# Substitutions in a minibinder against a DUF4304 domain-containing protein

The target is a DUF4304 domain-containing protein from Bacillaceae.

Target sequence: MTKEELVKFLDGLFKTNSFIKKGRKWTMTNDELIKIIILSRSRFGNYYYLDYGITIKNIELDGLVMHIYHSLGSLNGSDFTRMMNLLNLDTSITDKDRKEELENLIQNEIFTFFSAINNENDLLSNLKNRENLNDVPLCVKKYYQIK

Starting binder sequence: MSEKELEKVFIKLNQFGGLRQLFANEGADEVDDLEELKEIVKEAAKIYAKSLKEQGDEKLYKKFKKVLKENADDEFVKEVLE

Predicted starting complex, target first:
């Protein structure tokens, strides 16, 4: 699979889910939040990171890429190695298997995360349900008055 | 540390969400110079290690140390964890 084929596949999947592509990013915007998906290339080879998260429109980014930042395969666990293999275009994985498994990971992690969060109150509930807030920026903690 | 070792540790450290965000903010994947990349990775890893210790997240800190020790040379590990 080429990079162009990967981008075309992801674009089809994200557009079907109401995201709009702008450069290397896909976004879905409402009154309070911007949902963002970013495809980034590794400098070390023909492999990619698929990152996703949320920007709160009422607060400044202050040099951050987005306020809530996740990487595909890092939520709840042990899937990072599998994600790395699927997003490494030099692996012997067939195009069919790569697309099917990527779609499953994206549905189960990215779209599940985004479907549960549609406003600031939903995001606050997500943050309060976490074991800790170590990966949450100070500006977000201050905004919600959480620790 | 060799280019191959730096690549290995950088890839593995991206599994840590807070550290991955630090790497993205510094543009680590867009840096051409390997010594500059090594410094970005090392400084971000130091910041992340300090954050984990201060917040008392023992499970995540142990996992982070294990990944670091398995993939980086001893000098790099010592600098990050000091």
């Amino acid at each position: 699979m080429t990079k162009e084929e990967l981008v075309k596949f992801l674009d089809g999947l994200f557009k079907t889910n109401s995201f709009i592509k702008k450069g290397r990013k896909w976004t879905m915007t409402n009154d309070e939040l911007i949902k963002i998906i970013i495809l980034s290339r590794s400098r070390f080879g023909n492999y990619y990171y698929l990152d996703y998260g949320i920007t709160i429109k009422n607060i400044e980014l202050d040099g951050l890429v987005m306020h809530i930042y996740h990487s595909l395969g890092s939520l709840n666990g042990s899937d990072f190695t599998r994600m790395m293999n699927l997003l490494n275009l030099d692996t012997s994985i067939t195009d069919k298997d790569r697309k099917e498994e990527l779609e499953n990971l994206i549905q189960n992690e990215i779209f599940t995360f985004f479907s549960a969060i549609n406003n600031e109150n939903d995001l606050l509930s997500n943050l309060k349900n976490r074991e800790n807030l170590n990966d949450v920026p100070l500006c977000v903690k201050k905004y919600y008055q959480i620790k | 540390m060799s280019e191959k070792e730096l690549e290995k540790v950088f890839i593995k450290l991206n599994q840590f969400g807070g550290l991955r965000q630090l790497f993205a903010n510094e543009g680590a994947d867009e840096v051409d110079d390997l010594e500059e990349l090594k410094e970005i990775v090392k400084e971000a890893a130091k910041i992340y290690a300090k954050s984990l210790k201060e917040q008392g997240d023992e499970k995540l800190y142990k996992k982070f140390k294990k990944v670091l020790k398995e993939n980086a040379d001893d000098e790099f590990v010592k600098e990050v964890l000091e």

All structures and binding outcomes here are computed predictions, and experiments might show something different.

## Helices 1 and 2 and their surroundings

The first variant combines Phe10→Arg and Asn14→His in the binder's helix 1, and is predicted to bind more weakly than the starting sequence. Originally, Phe10 rests against target Phe44 and Asn14 against target Tyr49. The variant cannot be placed reliably on the target, so its contacts are unknown. Trading an aromatic pairing for a charged side chain is a plausible cost, though either substitution could be responsible. The starting design remains the parent sequence, the one on which the next variant is built.

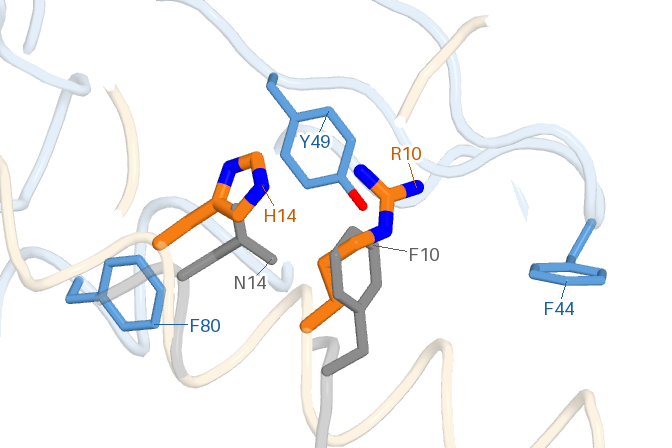
Phe10→Arg and Asn14→His are shown with target Phe44, Tyr49 and Phe80, with old side chains in gray, new ones in orange and target residues in blue. Throughout, dashed lines are the polar contacts of just the one model drawn; the text counts only contacts that most of the models share.

Leu6→Asp in helix 1 with Leu52→Lys in helix 3 scores below the parent sequence. Leu6 has no consistent contact with the target, and Leu52 only grazes target Asn134. The variant's binding mode is uncertain, and the old contacts explain little. Replacing leucines with charged residues may disturb the binder's own packing.

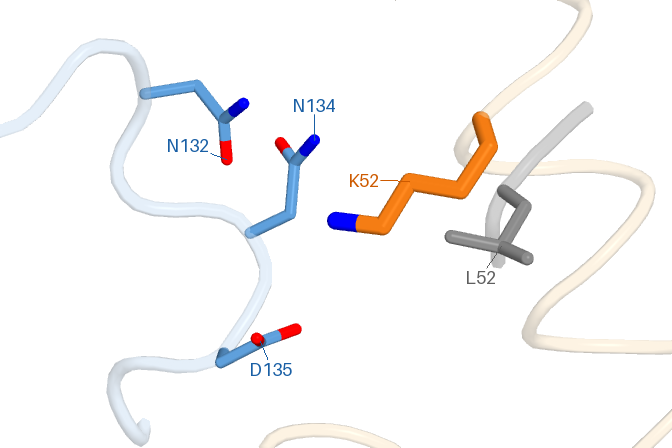
Leu52→Lys is shown near target Asn132, Asn134 and Asp135.

Asn14→Ser in helix 1 with Gln21→Asn in helix 2 is predicted to bind more tightly. Gln21 lies against target Tyr69 and hydrogen-bonds to the backbone of target Met66. The shorter Asn21 instead bonds to the target's backbone at Tyr69 and Ser71 and to its His70, Ser74 and Asp135, while nestling against Tyr69, His70 and Asp135. Ser14 keeps only light contact with target Tyr49 and Phe80.

Elsewhere, binder Asn25 takes up a bond to the Met66 backbone and a contact with Tyr69. Binder Gln55 loses its packing against target Asn134, binder Asp57 loses its bond to target Asn132, and binder Asp29 comes near the like-charged target Asp51. The network around Asn21 probably outweighs these costs, although its effect is not separated from that of Ser14. Both substitutions enter the parent sequence.

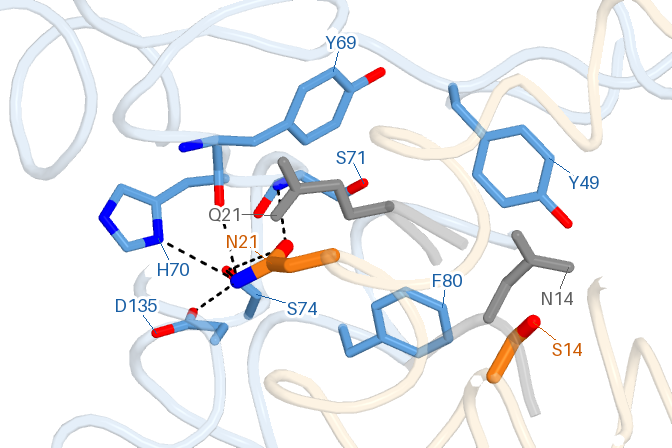
Gln21→Asn and Asn14→Ser are shown with target Tyr49, Tyr69, His70, Ser71, Ser74, Phe80 and Asp135.

Pairing Asn21→Gln with Asp29→Gln, in the loop after helix 2, is expected to hurt, and neither is kept. Asp29 touches target Ser40 and sits near target Asp51, so a neutral residue might relieve repulsion, but no dependable complex emerges to show this. Glutamine's extra methylene at position 21 may move the amide out of register with its partners.

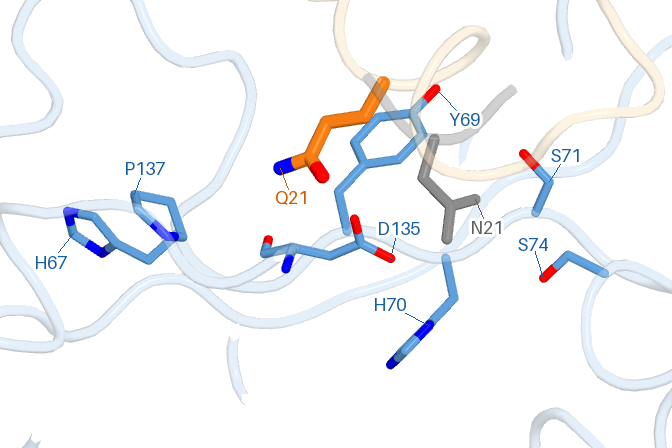
Asn21→Gln is shown among target Tyr69, His70, Ser71, Ser74 and Asp135.

The variant with Phe10→Ser and Arg20→Leu scores far below the parent sequence. Arg20, in helix 2, forms a salt bridge with target Asp51, hydrogen-bonds to target Ser71 and lies along target Tyr49. Leucine can make neither polar interaction, and serine offers target Phe44 no ring. These combined losses may explain why the variant has no well-defined placement.

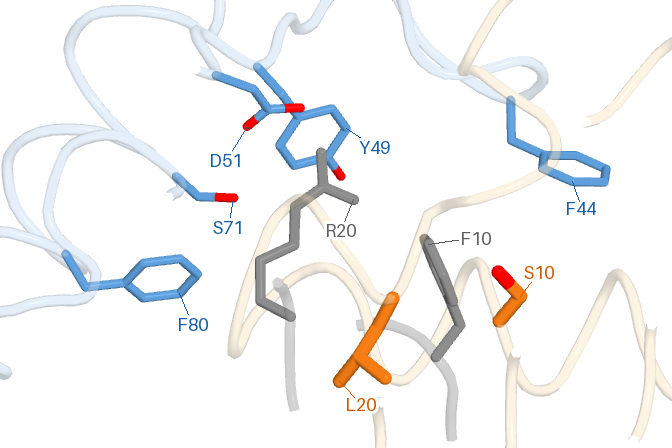
Arg20→Leu and Phe10→Ser are shown with target Phe44, Tyr49, Asp51, Ser71 and Phe80.

Gln15→Arg in helix 1 together with Asp33→Leu in the loop is predicted to be strongly damaging. Gln15 only brushes target Phe80, and Asp33 only brushes target Arg43. Such marginal contacts do not account for an effect this large, and the new side chains cannot be located with confidence. The parent sequence stays as it is.

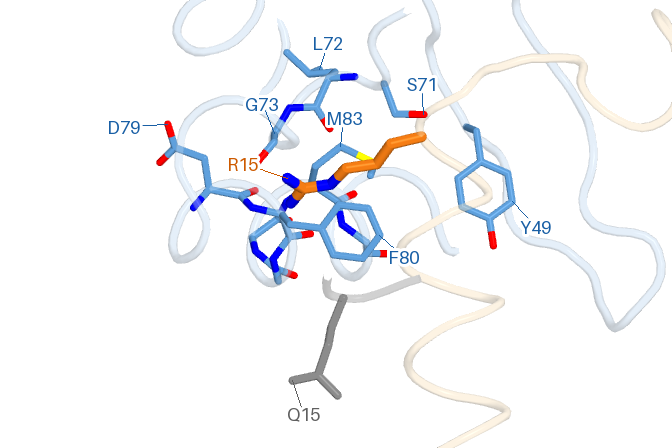
Gln15→Arg is shown near target Tyr49, Phe80 and Met84, with the variant overlaid on the parent's pose.

With Asn21→His and Asp33→Tyr, the design is predicted to bind more weakly, and the pair is dropped. Its bound arrangement is unresolved. Histidine can form hydrogen bonds, but its ring may not fit where the small amide reaches the target backbone. Tyrosine also removes a negative charge near target Arg43, which could contribute.

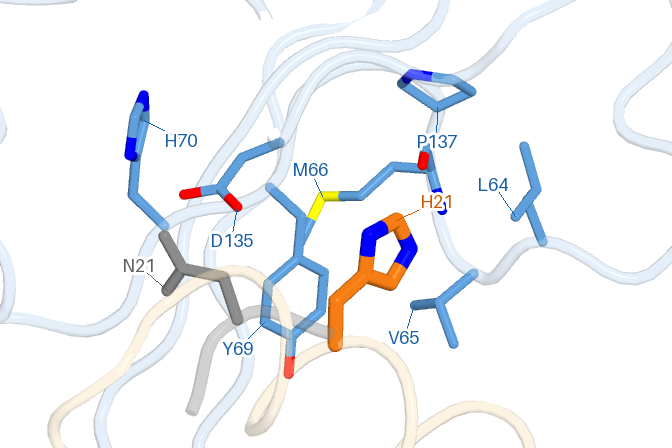
Asn21→His is shown with target Met66, Tyr69, His70 and Asp135.

## The binder loop and the surface around target Tyr69

Glu30→Pro, made alone in the loop, scores below the parent sequence. Glu30 forms a salt bridge with target Arg24. Proline removes the charge and restricts the backbone, and without a trustworthy model of the complex, these two possible causes cannot be told apart.

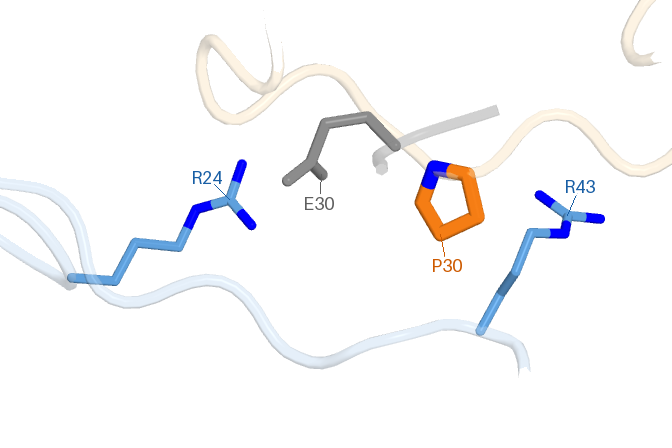
Glu30→Pro is shown near target Arg24 and Arg43, with the variant overlaid on the parent's pose.

Phe10→Ala with Ala24→Met is expected to hurt considerably and is not retained. Ala24, in helix 2, sets its methyl group against target Tyr69, where methionine may be too long. Alanine at position 10 also gives up the ring that meets target Phe44. Both explanations are inferred from the parent, since the variant's position is uncertain.

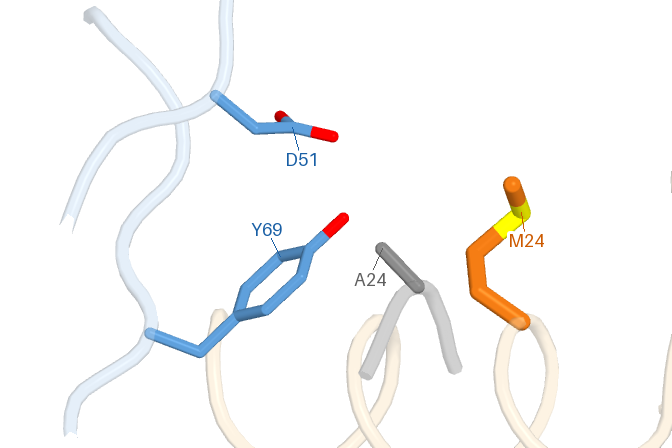
Ala24→Met is shown beside target Asp51 and Tyr69.

Combining Asn21→Gln with Ala24→Phe is predicted to be damaging, so the parent sequence stands. The two positions lie about a helical turn apart, and both touch target Tyr69. No reliable new contacts are available, but enlarging both side chains could hold helix 2 away from the target backbone.

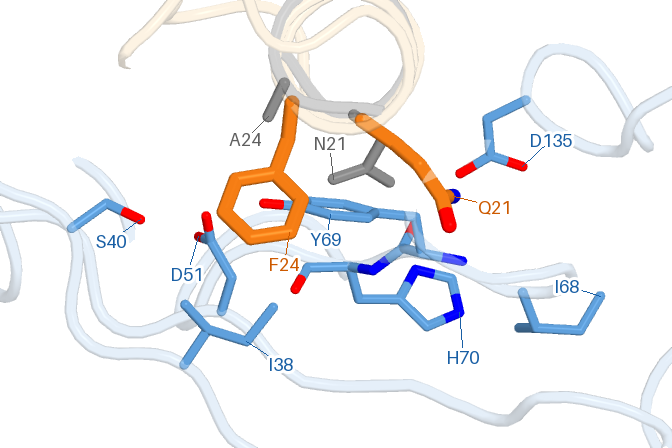
Asn21→Gln and Ala24→Phe are overlaid on the parent's pose, with target Ser40, Asp51, Tyr69, His70 and Asp135.

## Helix 4 and the start of helix 2

Leu60→Glu, made alone in helix 4, scores far above the parent sequence. Neither residue makes lasting contact with the target. The modelled complex even loses the hydrogen bonds from binder Asn21 to target His70 and from binder Ser51 to target Asn134, so the contacts do not explain the gain. Glutamate may suit the binder's own fold or surface charge better. Glu60 is carried forward.

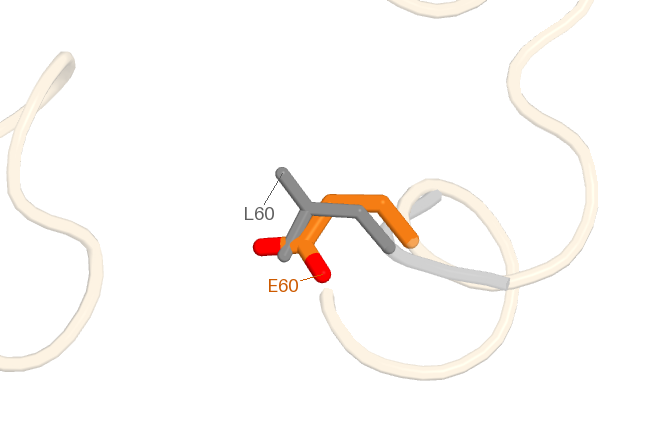
Leu60→Glu is shown with no target residue close enough to draw.

The variant carrying Gly17→Ser and Ala24→Gln, both in helix 2, is predicted to bind much more weakly and is set aside. Gly17 just reaches target Ser74, while Ala24 sits against target Tyr69. The variant has no clear binding mode. Crowding is a reasonable inference, in keeping with the methionine and phenylalanine variants at position 24, though each includes a second substitution.

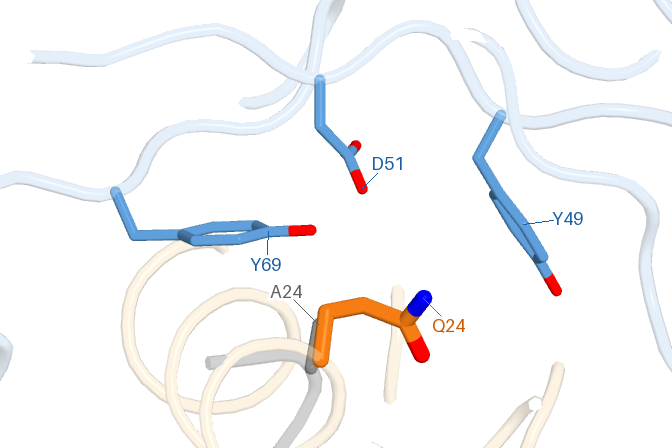
Ala24→Gln is shown with target Tyr49, Asp51 and Tyr69.

Gly18→Ala in helix 2 with Glu82→Gln at the C-terminus is predicted to be advantageous. Gly18 has only glancing contact with target Asp135, whereas alanine settles against both Asn134 and Asp135. Position 82 has no persistent target contact before or after. The added methyl group, along with alanine's greater preference for helices, is the likelier source of the gain, but it is not tested alone. Both substitutions join the parent sequence.

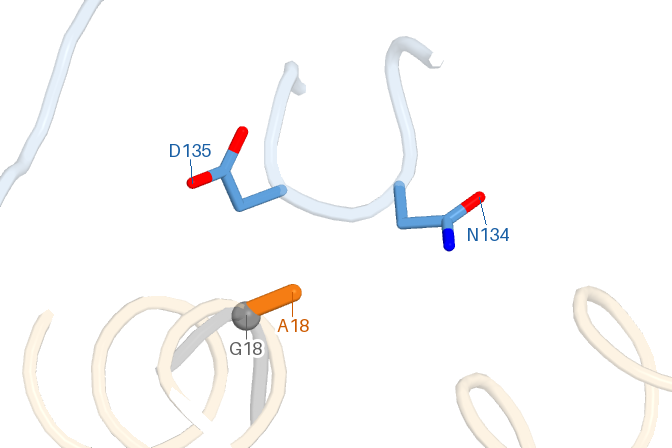
Gly18→Ala is shown beside target Asn134 and Asp135.

## The target's strands and their flanks

Asp29→Tyr in the binder loop scores far below the parent sequence. Tyrosine keeps the contact with target Ser40, adds one with target Tyr49 and removes the like charge near target Asp51. However, binder Arg20 loses its salt bridge to Asp51 and now leans against target Phe80. The ring appears to displace the arginine, which suggests that the salt bridge is worth more than the added packing and relieved repulsion together.

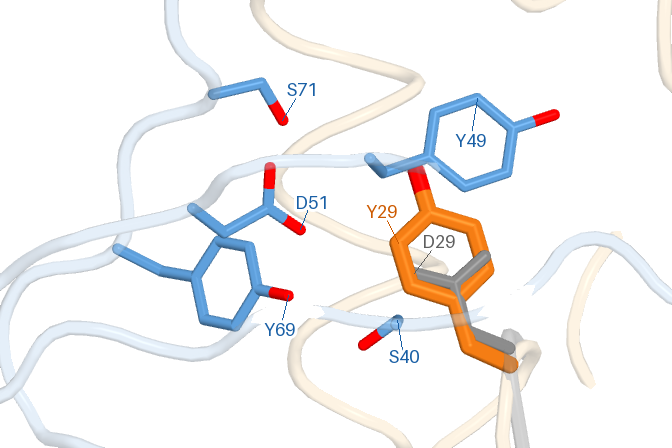
Asp29→Tyr is shown with target Ser40, Tyr49, Asp51, Tyr69 and Ser71.

Asn21→Asp with Asn25→Arg, both in helix 2, is expected to hurt severely and is not adopted. Asn25 touches target Leu64 and Tyr69 and hydrogen-bonds to the target backbone at Val65 and Met66. The variant cannot be positioned with any certainty, but chemistry suggests a problem at each site. Aspartate lacks asparagine's side-chain donor and would bring a negative charge beside target Asp135, while arginine is probably too long to reproduce the bonds of Asn25.

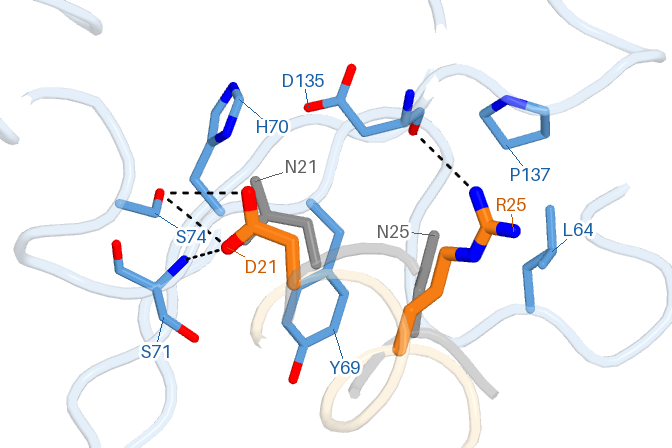
Asn21→Asp and Asn25→Arg are shown with target Leu64, Tyr69, His70, Ser71, Ser74 and Asp135.

With Phe10→Tyr and Asn21→Gln, the design is predicted to bind far more weakly than the parent sequence. There, Phe10 contacts both Phe44 and Tyr49 of the target. Although the substitutions are conservative, they yield no convincing complex. The added hydroxyl may be poorly accommodated, and the longer amide may again miss the partners of Asn21.

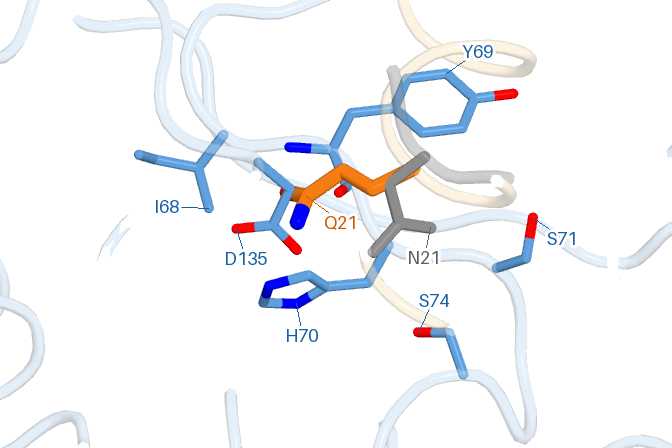
Asn21→Gln is overlaid on the parent's pose, among target Tyr69, His70, Ser71, Ser74 and Asp135.

Glu26→Ala in helix 2 is predicted to be tolerated, scoring about level with the parent sequence. Glutamate only skims target Leu64, and alanine makes no regular contact, so this side chain seems to contribute little. The parent sequence keeps Glu26.

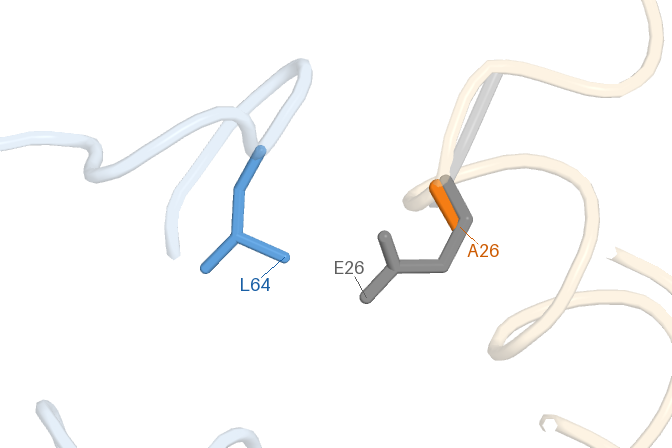
Glu26→Ala is shown near target Leu64.

Ser14→Val in helix 1 with Ser51→Leu in helix 3 scores far below the parent sequence. Valine sits against target Phe80 as serine does, and leucine turns a faint contact with target Asn134 into a fuller one, so the contacts offer no clear explanation. Valine's β-branched shape may strain the helix, or leucine may be a poor partner for the polar Asn134.

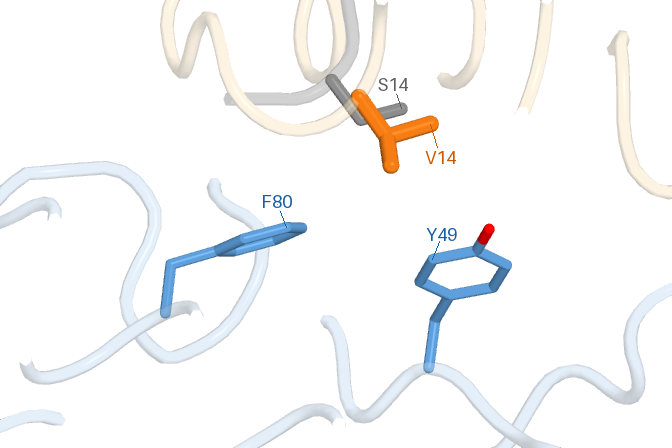
Ser14→Val is shown with target Tyr49 and Phe80.

## The interface as a whole

The best design carries Asn14→Ser, Gly18→Ala, Gln21→Asn, Leu60→Glu and Glu82→Gln. It scores far above the starting sequence, and its interface is predicted with confidence.

Final binder sequence: MSEKELEKVFIKLSQFGALRNLFANEGADEVDDLEELKEIVKEAAKIYAKSLKEQGDEKEYKKFKKVLKENADDEFVKEVLQ

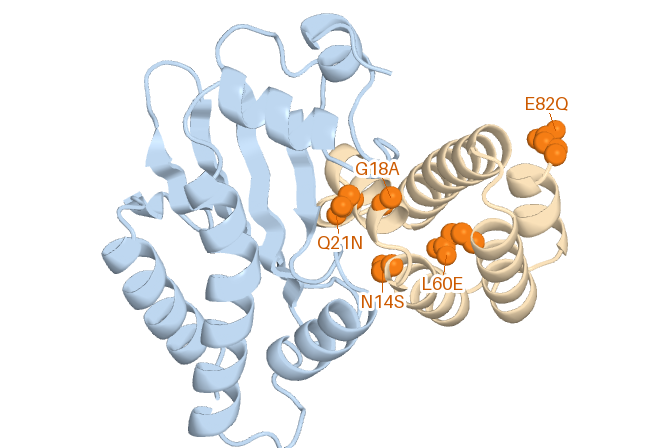
The final complex is shown with the target in pale blue, the binder in pale orange and the side chains that differ from the start as orange spheres.

The predictions favor a binder whose helix 2 carries short amides that reach the target backbone: Asn21 at target Tyr69 and Ser71, and Asn25 at target Val65 and Met66. Beside them, binder Arg20 supplies a positive charge for target Asp51. Small side chains complete this face, with Ala18 against target Asn134 and Asp135 and Ala24 against target Tyr69.

Around that center, the favored design places Phe10 against target Phe44 and Tyr49, Ser14 against target Phe80, and Leu37 against target Arg43 and Phe44. The backbone of binder Val31 and Asp32 also hydrogen-bonds to Arg43. Away from the interface, glutamate is strongly preferred to leucine at binder position 60.

The predictions argue most directly against proline at binder position 30 and against tyrosine at 29, where added packing comes at the cost of the Arg20 salt bridge. They also discourage replacing binder Phe10, Arg20, Asn21 or Asn25 and enlarging Ala24, although that evidence comes entirely from paired substitutions.